# Reading an antibody interface on a Nocardia NTF2 family protein

The target is a nuclear transport factor 2 family protein from Nocardia, possibly a single domain of it. The site is a largely helical patch rich in charged side chains, bordered by loops and a short piece of strand. The binder is an antibody Fv. All structures and binding outcomes here are computed predictions rather than measurements.

Target: MGAENYKQLMQTVFAELAQGRPARLFEIMADDCRWTVIGTTPWSGHHAGRQAIDDFVEMVDRRFTGRITSTADRFIAEGEYVVVQFHGHATTTEGRPYNNTYCWVCRLIDGKLRQITEYADTQLAMTTLFSS

Starting design: VH: EVQLQQSGPELVQPGASVKISCKTSGYSRYIYNMHWVKQSHGKSLEWIGGIKVDSGKASYKQSFKDKATLTVDKSSSTAYMELNSLTSEDSAVYYCATTSLVYWGQGTLVTVSA VL: DILLTQSPAILSVSPGERVSFSCRASQSVEQKLHWFQQRINGSPRLLIEYATLLLSGIPSRFSGSGSGTDFTLTINSVESEDIADYYCQQSYQLPLTFGSGTKLEIK

Co-folded model of the target and the binder:
């Protein structure tokens, strides 16, 4: 299981995410996957297990209309880790653009995604998603 | 608008089974789980379990593992909960609710006759 | 399982008064604490998610605060339509759990 194989797996996931199709991402997630969002926003913290991740993704999706896309800018792989820098494109239900910049540190074990640590512009998140 | 429509009330005898349906309409792009919740008369809400809509994989509160069976029919956008071996303690209102518990069904009253 | 303790069991207030509902978790749930309203013969209605975020369509007189183990729902000026049971619920871990509820009565 080499880092190049994990890099290629994440490249297939982001090819679909660029088209707004998240199914491949969820297919490769382990049942005990942990998605950690950095910062102190209302959604920051650990979302552990597929049920919690699915709850989190639905809560996030309710804030947006139309297609949500994520376009990879760079993949870096070493050992069990693949780092993906990418930019997102989304529109809130109020019509505001939400085009954040992301870095995911992903850990893969036995061909399954076990961890995502999500870094992003938390100021943009607070001012666009959580301010009244 | 997302709406969850549950099947009607059930009056059943002890030892019987019942299957409650929950049909989603009004479209939700990201309903990934359907949850089921019990509310006995005059009491709080108790989570029974949840089922992933895409895979049919269910998880259960330990006390309901032998009582409830969750299924989903993706082609009809309908989730089901079957309760087996009913007793008077199973008399309650049962709700379905979406992944984040934002949208709820109207509830299905199950009455197990004495 | 995470136990959610709500107090008091019954709140009885006059219209226009400020009222607060307390929820305490047996362990930290971070901000994954949510508040529901249930009117008589009604389904639960989500008011506030993630401790502080008011859902669309919920009146601004409702607010939530807290993190970790101690949480508060506040109605800053109670109206007659607010007569209901109020529940907290955690989504930090499975099984999902609800508090025992607080009944709001209007004098």
């Amino acid at each position: 299981m080499g880092a190049e194989n994990y890099k290629q797996l994440m490249q297939t996931v982001f090819a679909e995410l660029a088209q707004g199709r998240p199914a491949r991402l969820f297919e490769i997630m382990a049942d005990d996957c942990r998605w950690t969002v950095i910062g102190t926003t209302p959604w920051s913290g650990h979302h552990a297990g597929r049920q919690a991740i699915d709850d989190f993704v639905e809560m996030v999706d309710r804030r947006f209309t139309g297609r949500i896309t994520s376009t990879a800018d760079r993949f870096i792989a070493e050992g069990e880790y693949v780092v993906v820098q990418f930019h997102g494109h989304a529109t809130t239900t109020e019509g505001r653009p939400y085009n954040n910049t992301y870095c995911w540190v992903c850990r893969l074990i036995d061909g399954k995604l076990r961890q995502i640590t999500e870094y992003a512009d938390t100021q943009l998140a607070m001012t666009t998603l959580f301010s009244s | 608008e997302v709406q969850l429509q549950q099947s009607g009330p059930e009056l059943v005898q002890p030892g019987a089974s019942v299957k409650i349906s929950c049909k989603t309409s009004g479209y939700s792009r990201y309903i990934y789980n359907m949850h089921w919740v019990k509310q006995s008369h005059g009491k709080s809400l108790e989570w029974i379990g949840g089922i992933k809509v895409d895979s049919g994989k269910a998880s259960y509160k330990q006390s309901f593992k032998d009582k409830a069976t969750l299924t989903v029919d993706k082609s009809s956008s309908t989730a089901y909960m079957e309760l087996n071996s009913l007793t008077s303690e199973d008399s309650a209102v049962y709700y379905c609710a979406t992944t984040s518990l934002v949208y709820w069904g109207q509830g299905t009253l199950v009455t197990v006759s004495a | 399982d995470i136990l959610l303790t709500q107090s008091p069991a019954i709140l009885s207030v006059s219209p226009g008064e400020r009222v607060s509902f307390s929820c305490r978790a047996s362990q930290s749930v971070e901000q994954k604490l949510h508040w529901f309203q249930q009117r008589i013969n009604g389904s639960p209605r989500l008011l506030i998610e993630y401790a502080t975020l008011l859902l669309s369509g919920i009146p601004s007189r409702f607010s939530g605060s807290g993190s970790g183990t101690d949480f508060t729902l506040t109605i800053n000026s109670v109206e007659s339509e607010d007569i209901a049971d109020y529940y907290c619920q955690q989504s930090y871990q499975l099984p999902l759990t609800f508090g025992s509820g607080t009944k709001l009565e209007i004098k």

Numbering is sequential along each chain. Residues labelled heavy-chain or light-chain belong to the antibody. Each trial is compared with the baseline, the best design so far.

## The rim and the helix around target Arg62

Trial 1 changes heavy-chain serine 100 to glycine and light-chain leucine 53 to aspartate. The serine hydrogen-bonds to target Glu58 and Arg62, while the leucine rests against target Pro42 and Phe130. The result is a large predicted loss, with no reliable pose. Lost hydrogen bonds or a charge on a nonpolar patch could each be responsible.

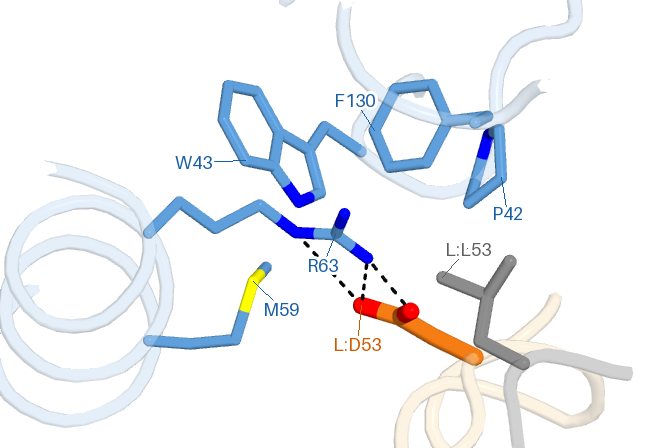
Light-chain leucine 53 to aspartate near target Pro42 and Phe130, with the old side chain gray, the new one orange and target residues blue. Only one of the repeated predictions is pictured each time, with dashes for its possible hydrogen bonds; a bond that most other predictions lack is treated as absent in the text.

Trial 2 takes the same light-chain leucine 53 to threonine, and heavy-chain isoleucine 31, which has no stable contact, to methionine. Predicted binding is weaker, and the placement is uncertain. Threonine may cover the nonpolar patch poorly, though the methionine could also contribute.

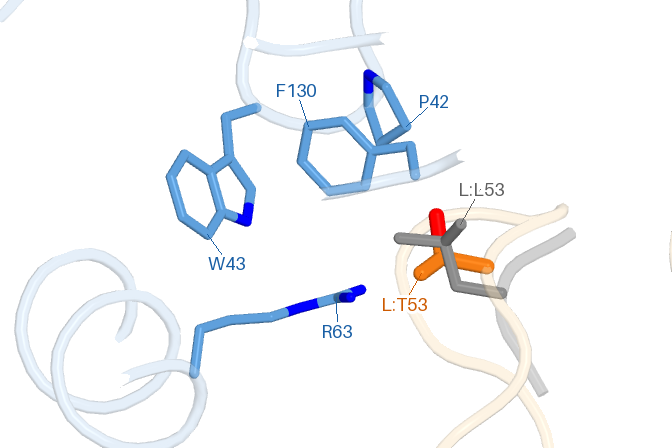
Light-chain leucine 53 to threonine, with target Pro42, Trp43 and Phe130.

Trial 3 pairs heavy-chain serine 100 to asparagine with light-chain glutamate 49 to proline. Both original residues engage target Arg62, the glutamate through a salt bridge. The design comes out far behind in the prediction and lacks a dependable pose. Disturbing both partners of that arginine together may be too costly.

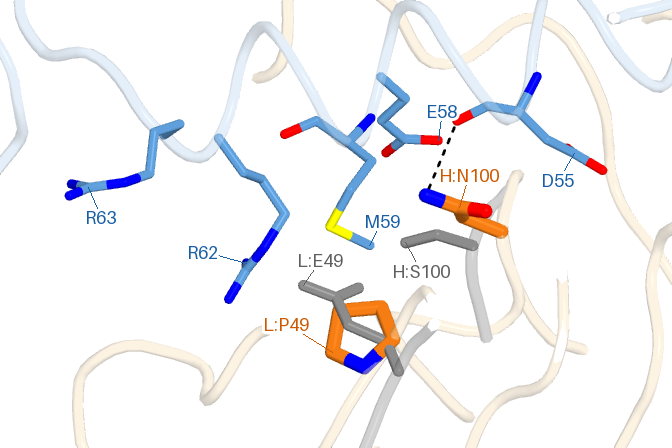
Heavy-chain serine 100 to asparagine and light-chain glutamate 49 to proline, with target Glu58 and Arg62.

Trial 4 changes only heavy-chain valine 102 to leucine, where the valine lies against target Arg62. This is predicted to impair binding severely. No trustworthy pose emerges, so contacts cannot explain why one extra carbon matters so much.

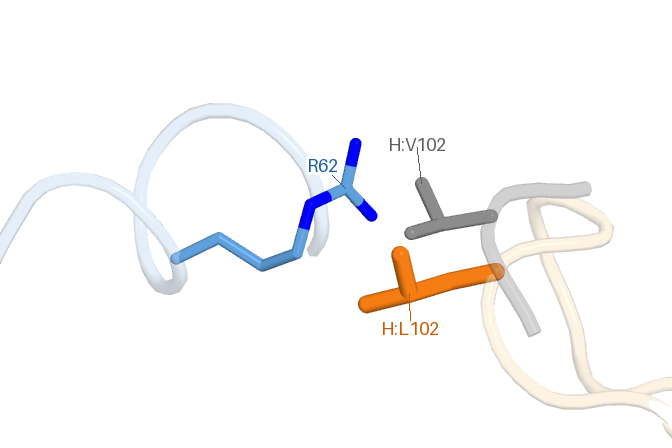
Heavy-chain valine 102 to leucine beside target Arg62.

Trial 5 changes light-chain tyrosine 50 to lysine and light-chain leucine 53 to phenylalanine. The tyrosine touches target His47 and Met59, and the leucine target Pro42 and Phe130. Predicted binding is weaker.

The lysine hydrogen-bonds to the backbone of target Pro42, and the phenylalanine touches that proline but not Phe130. The antibody shifts: heavy-chain Tyr103 reaches target Arg62, but heavy-chain Ser100 loses its bond there and heavy-chain Lys57 its salt bridge to target Asp31. The new contacts apparently fail to repay the old ones.

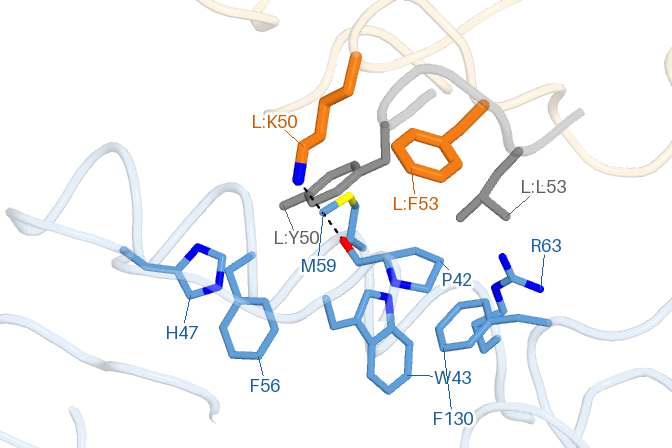
Light-chain tyrosine 50 to lysine and leucine 53 to phenylalanine, with target Pro42, His47, Met59 and Phe130.

Trial 6 combines heavy-chain glycine 50 to asparagine with heavy-chain serine 100 to alanine. The glycine has no regular target contact, whereas the serine bonds to target Glu58 and Arg62. The prediction is a loss, without a settled pose. Alanine drops the hydroxyl and offers little in return, and asparagine might crowd its neighbours.

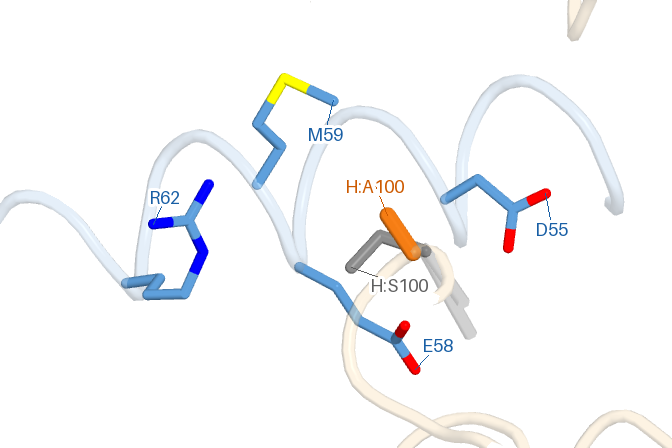
Heavy-chain serine 100 to alanine, with target Glu58 and Arg62.

## The light chain beside target His46

Trial 7 substitutes light-chain glutamate 30 to leucine and light-chain leucine 53 to alanine. The glutamate grazes target Gly45 and His46, and the leucine covers target Pro42 and Phe130. Predicted binding is much weaker, and the pose is unresolved. Alanine is probably too short for that patch, but its effect cannot be separated from the other substitution.

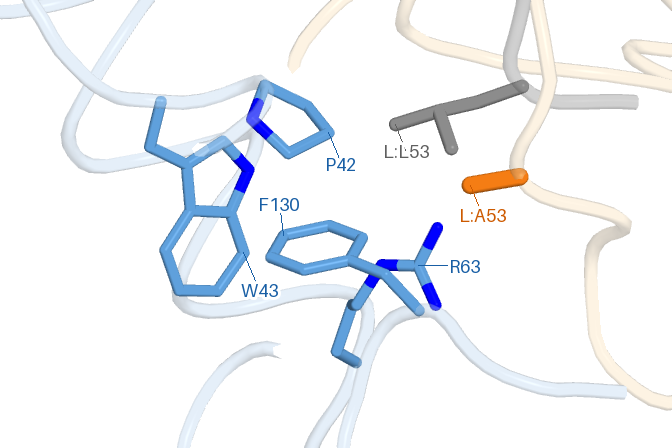
Light-chain leucine 53 to alanine, with target Pro42 and Phe130.

Trial 8 makes heavy-chain isoleucine 31 to valine and light-chain glutamate 30 to aspartate, shortening a residue without stable contacts and one that brushes target Gly45 and His46. Predicted binding is essentially unchanged. The valine stays clear, the aspartate skims target His46, and heavy-chain Tyr32 loses touch with target Val57. These peripheral positions seem to tolerate conservative changes. The baseline remains the starting design.

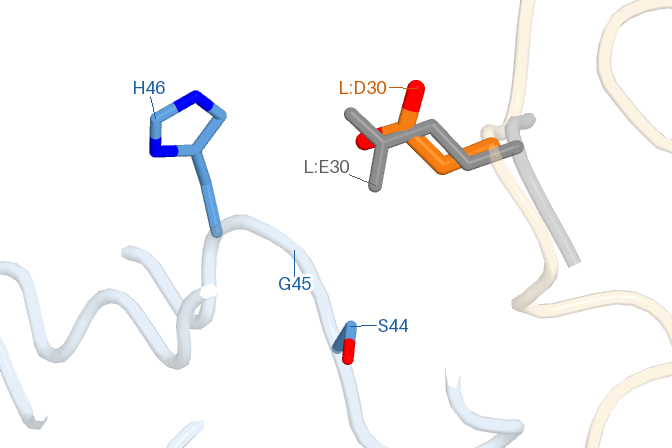
Light-chain glutamate 30 to aspartate, with target Gly45 and His46.

## The heavy-chain loops along the helix

Trial 9 joins heavy-chain serine 100 to leucine with heavy-chain valine 102 to leucine. The serine bonds to target Glu58 and Arg62, and the valine leans on that arginine. The pair brings a predicted gain, and both substitutions enter the baseline.

Heavy-chain Leu100 sits against target Asp55 and makes a backbone hydrogen bond to it, while heavy-chain Leu102 keeps the contact with target Arg62. Since Leu102 alone fares badly in trial 4, Leu100 makes the difference in this setting, though it is never tried alone. The serine's hydroxyl appears dispensable if packing replaces it: even charged side chains have carbon stems for a leucine to lean on.

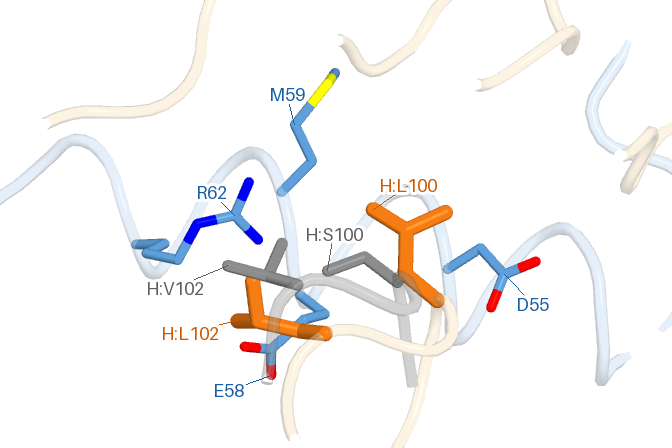
Heavy-chain serine 100 to leucine and valine 102 to leucine, with target Asp55, Glu58 and Arg62.

Trial 10 changes heavy-chain tyrosine 32 to valine and heavy-chain lysine 57 to asparagine. The tyrosine contacts target Asp54 and Val57, and the lysine forms a salt bridge with target Asp31. A large predicted loss follows, with no credible pose. Removing the ring, the charge or both may loosen this side of the interface.

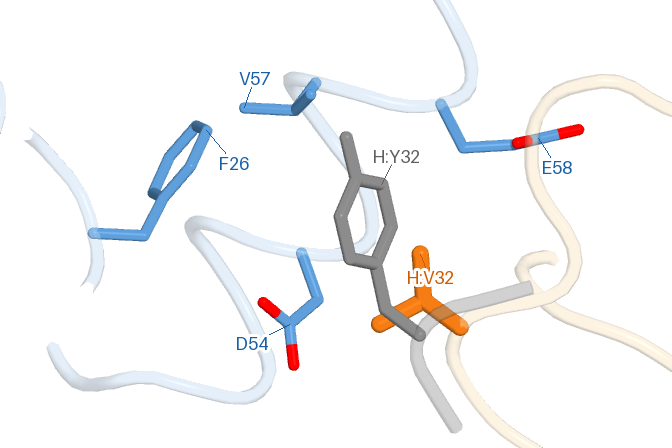
Heavy-chain tyrosine 32 to valine, with target Asp54 and Val57.

Trial 11 brings heavy-chain isoleucine 31 to asparagine and heavy-chain lysine 52 to arginine. The isoleucine has no lasting contact, while the lysine pairs with target Asp54 close to the like-charged target Arg50. The design comes out ahead in the prediction, and both substitutions are carried forward.

The asparagine lightly touches target Phe26, Arg50 and Asp54. The arginine gives up the Asp54 salt bridge but lies against target Arg50, as flat guanidinium groups can despite sharing a charge. Heavy-chain Tyr27 and Arg29 gain polar contacts with target Glu58, while heavy-chain Tyr32 leaves target Val57. The benefit could come from either substitution.

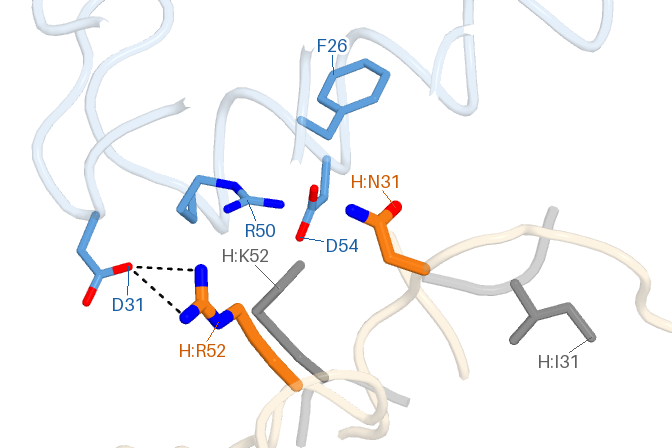
Heavy-chain lysine 52 to arginine and isoleucine 31 to asparagine, with target Phe26, Arg50 and Asp54.

Trial 12 changes heavy-chain arginine 29 to asparagine and light-chain glutamate 49 to tryptophan. The arginine forms salt bridges with target Glu58 and Asp61. The glutamate pairs with target Arg62 and touches Met59. Together the substitutions are predicted to impair binding. The asparagine hydrogen-bonds to target Glu58, the tryptophan lies against target Met59 and Arg62, and heavy-chain Tyr30 reaches target Ala23. Giving up charge pairing on both chains at once is a plausible cause.

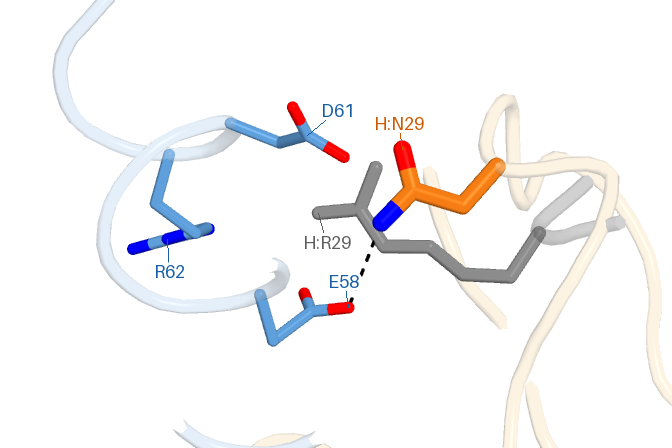
Heavy-chain arginine 29 to asparagine, with target Glu58 and Asp61.

## The first heavy-chain loop and target Asp54

Trial 13 changes heavy-chain tyrosine 30 to proline. The tyrosine touches target Pro22 and Asp61 in the starting design but has no consistent contact in the current baseline. The prediction comes out about level. Proline makes no regular contact either, so little seems to be at stake here, and the baseline keeps its tyrosine.

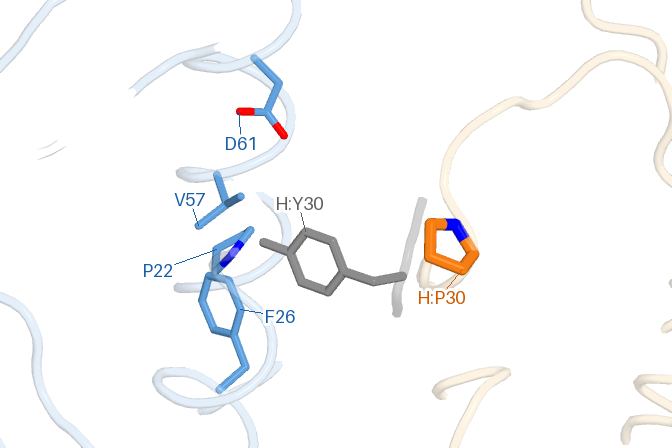
Heavy-chain tyrosine 30 to proline, with target Pro22, Val57 and Asp61.

Trial 14 changes heavy-chain asparagine 33 to tryptophan, replacing a residue that hydrogen-bonds to target Asp54. Predicted binding is much stronger, and the tryptophan joins the baseline.

It retains a hydrogen bond to target Asp54 while spreading across Arg50, Gln51 and Asp54. Heavy-chain Tyr30 settles against target Val57 and Asp61, and heavy-chain Tyr32 against Asp54, although heavy-chain Tyr27 and Arg29 lose their polar links to target Glu58. Tryptophan likely suits this spot because it combines a hydrogen-bond donor with a broad ring, adding surface while preserving the polar contact.

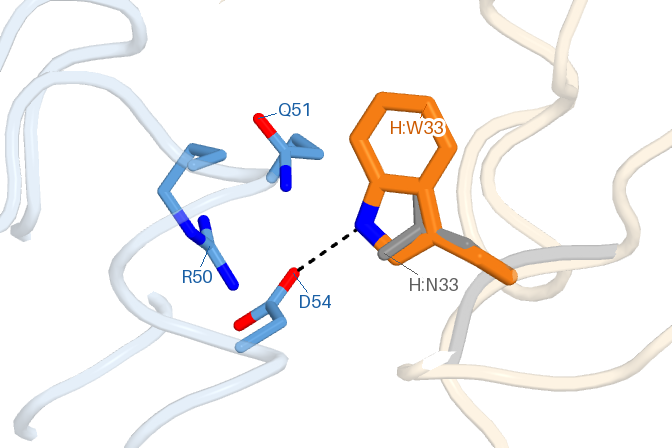
Heavy-chain asparagine 33 to tryptophan, with target Arg50, Gln51 and Asp54.

Trial 15 combines heavy-chain tyrosine 32 to phenylalanine with light-chain glutamate 49 to proline. The tyrosine rests on target Asp54. The glutamate touches target Met59 and forms salt bridges with Arg62 and Arg63. Predicted binding holds about steady, and neither substitution is kept.

The phenylalanine contacts target Phe26, Asp54 and Val57, while the proline retains only Met59. Among other adjustments, heavy-chain Tyr103 hydrogen-bonds to target Arg62, and light-chain Glu30 loses a hydrogen bond to target His46. New contacts may offset the missing salt bridges, so the loss in trial 3 need not come from proline itself.

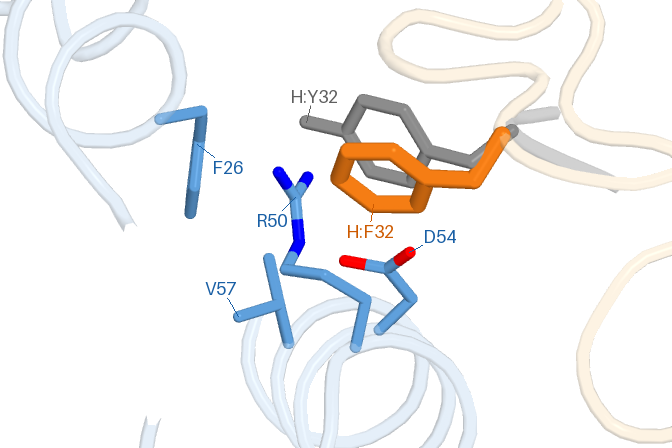
Heavy-chain tyrosine 32 to phenylalanine, with target Phe26, Asp54 and Val57.

## What this target wants

The best design is that of trial 14, with a confidently modelled interface and a large predicted gain over the start. It carries heavy-chain Asn31, Trp33, Arg52, Leu100 and Leu102, and the original light chain.

Final design: VH: EVQLQQSGPELVQPGASVKISCKTSGYSRYNYWMHWVKQSHGKSLEWIGGIRVDSGKASYKQSFKDKATLTVDKSSSTAYMELNSLTSEDSAVYYCATTLLLYWGQGTLVTVSA VL: DILLTQSPAILSVSPGERVSFSCRASQSVEQKLHWFQQRINGSPRLLIEYATLLLSGIPSRFSGSGSGTDFTLTINSVESEDIADYYCQQSYQLPLTFGSGTKLEIK

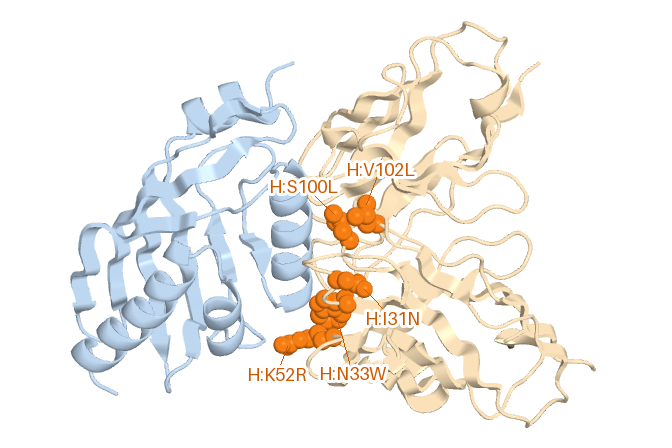
The final complex, with the target pale blue, the binder pale orange and side chains that differ from the start as orange spheres.

The predictions favor broad packing along the target's charged helix, with polar contacts alongside. The clearest preference is heavy-chain tryptophan 33 over target Arg50, Gln51 and Asp54. Heavy-chain leucines 100 and 102 are favored together, covering target Asp55, Glu58 and Arg62.

Evidence elsewhere comes from paired substitutions. It supports an aromatic ring at heavy-chain 32 and positive side chains at heavy-chain 29, facing target Asp61, and at 52 and 57, facing target Asp31. On the light chain, it favors tyrosine 50 against target Met59 and leucine 53 against target Pro42 and Phe130. Light-chain glutamate 49 complements target Arg62 and Arg63 but appears replaceable in some settings.

The predictions argue against heavy-chain leucine 102 while serine remains at 100, and against removing several charge pairs at once. They also caution against glycine, alanine or asparagine at heavy-chain 100, and against replacing light-chain leucine 53, where smaller, charged and aromatic alternatives all appear only in designs with weaker predicted binding.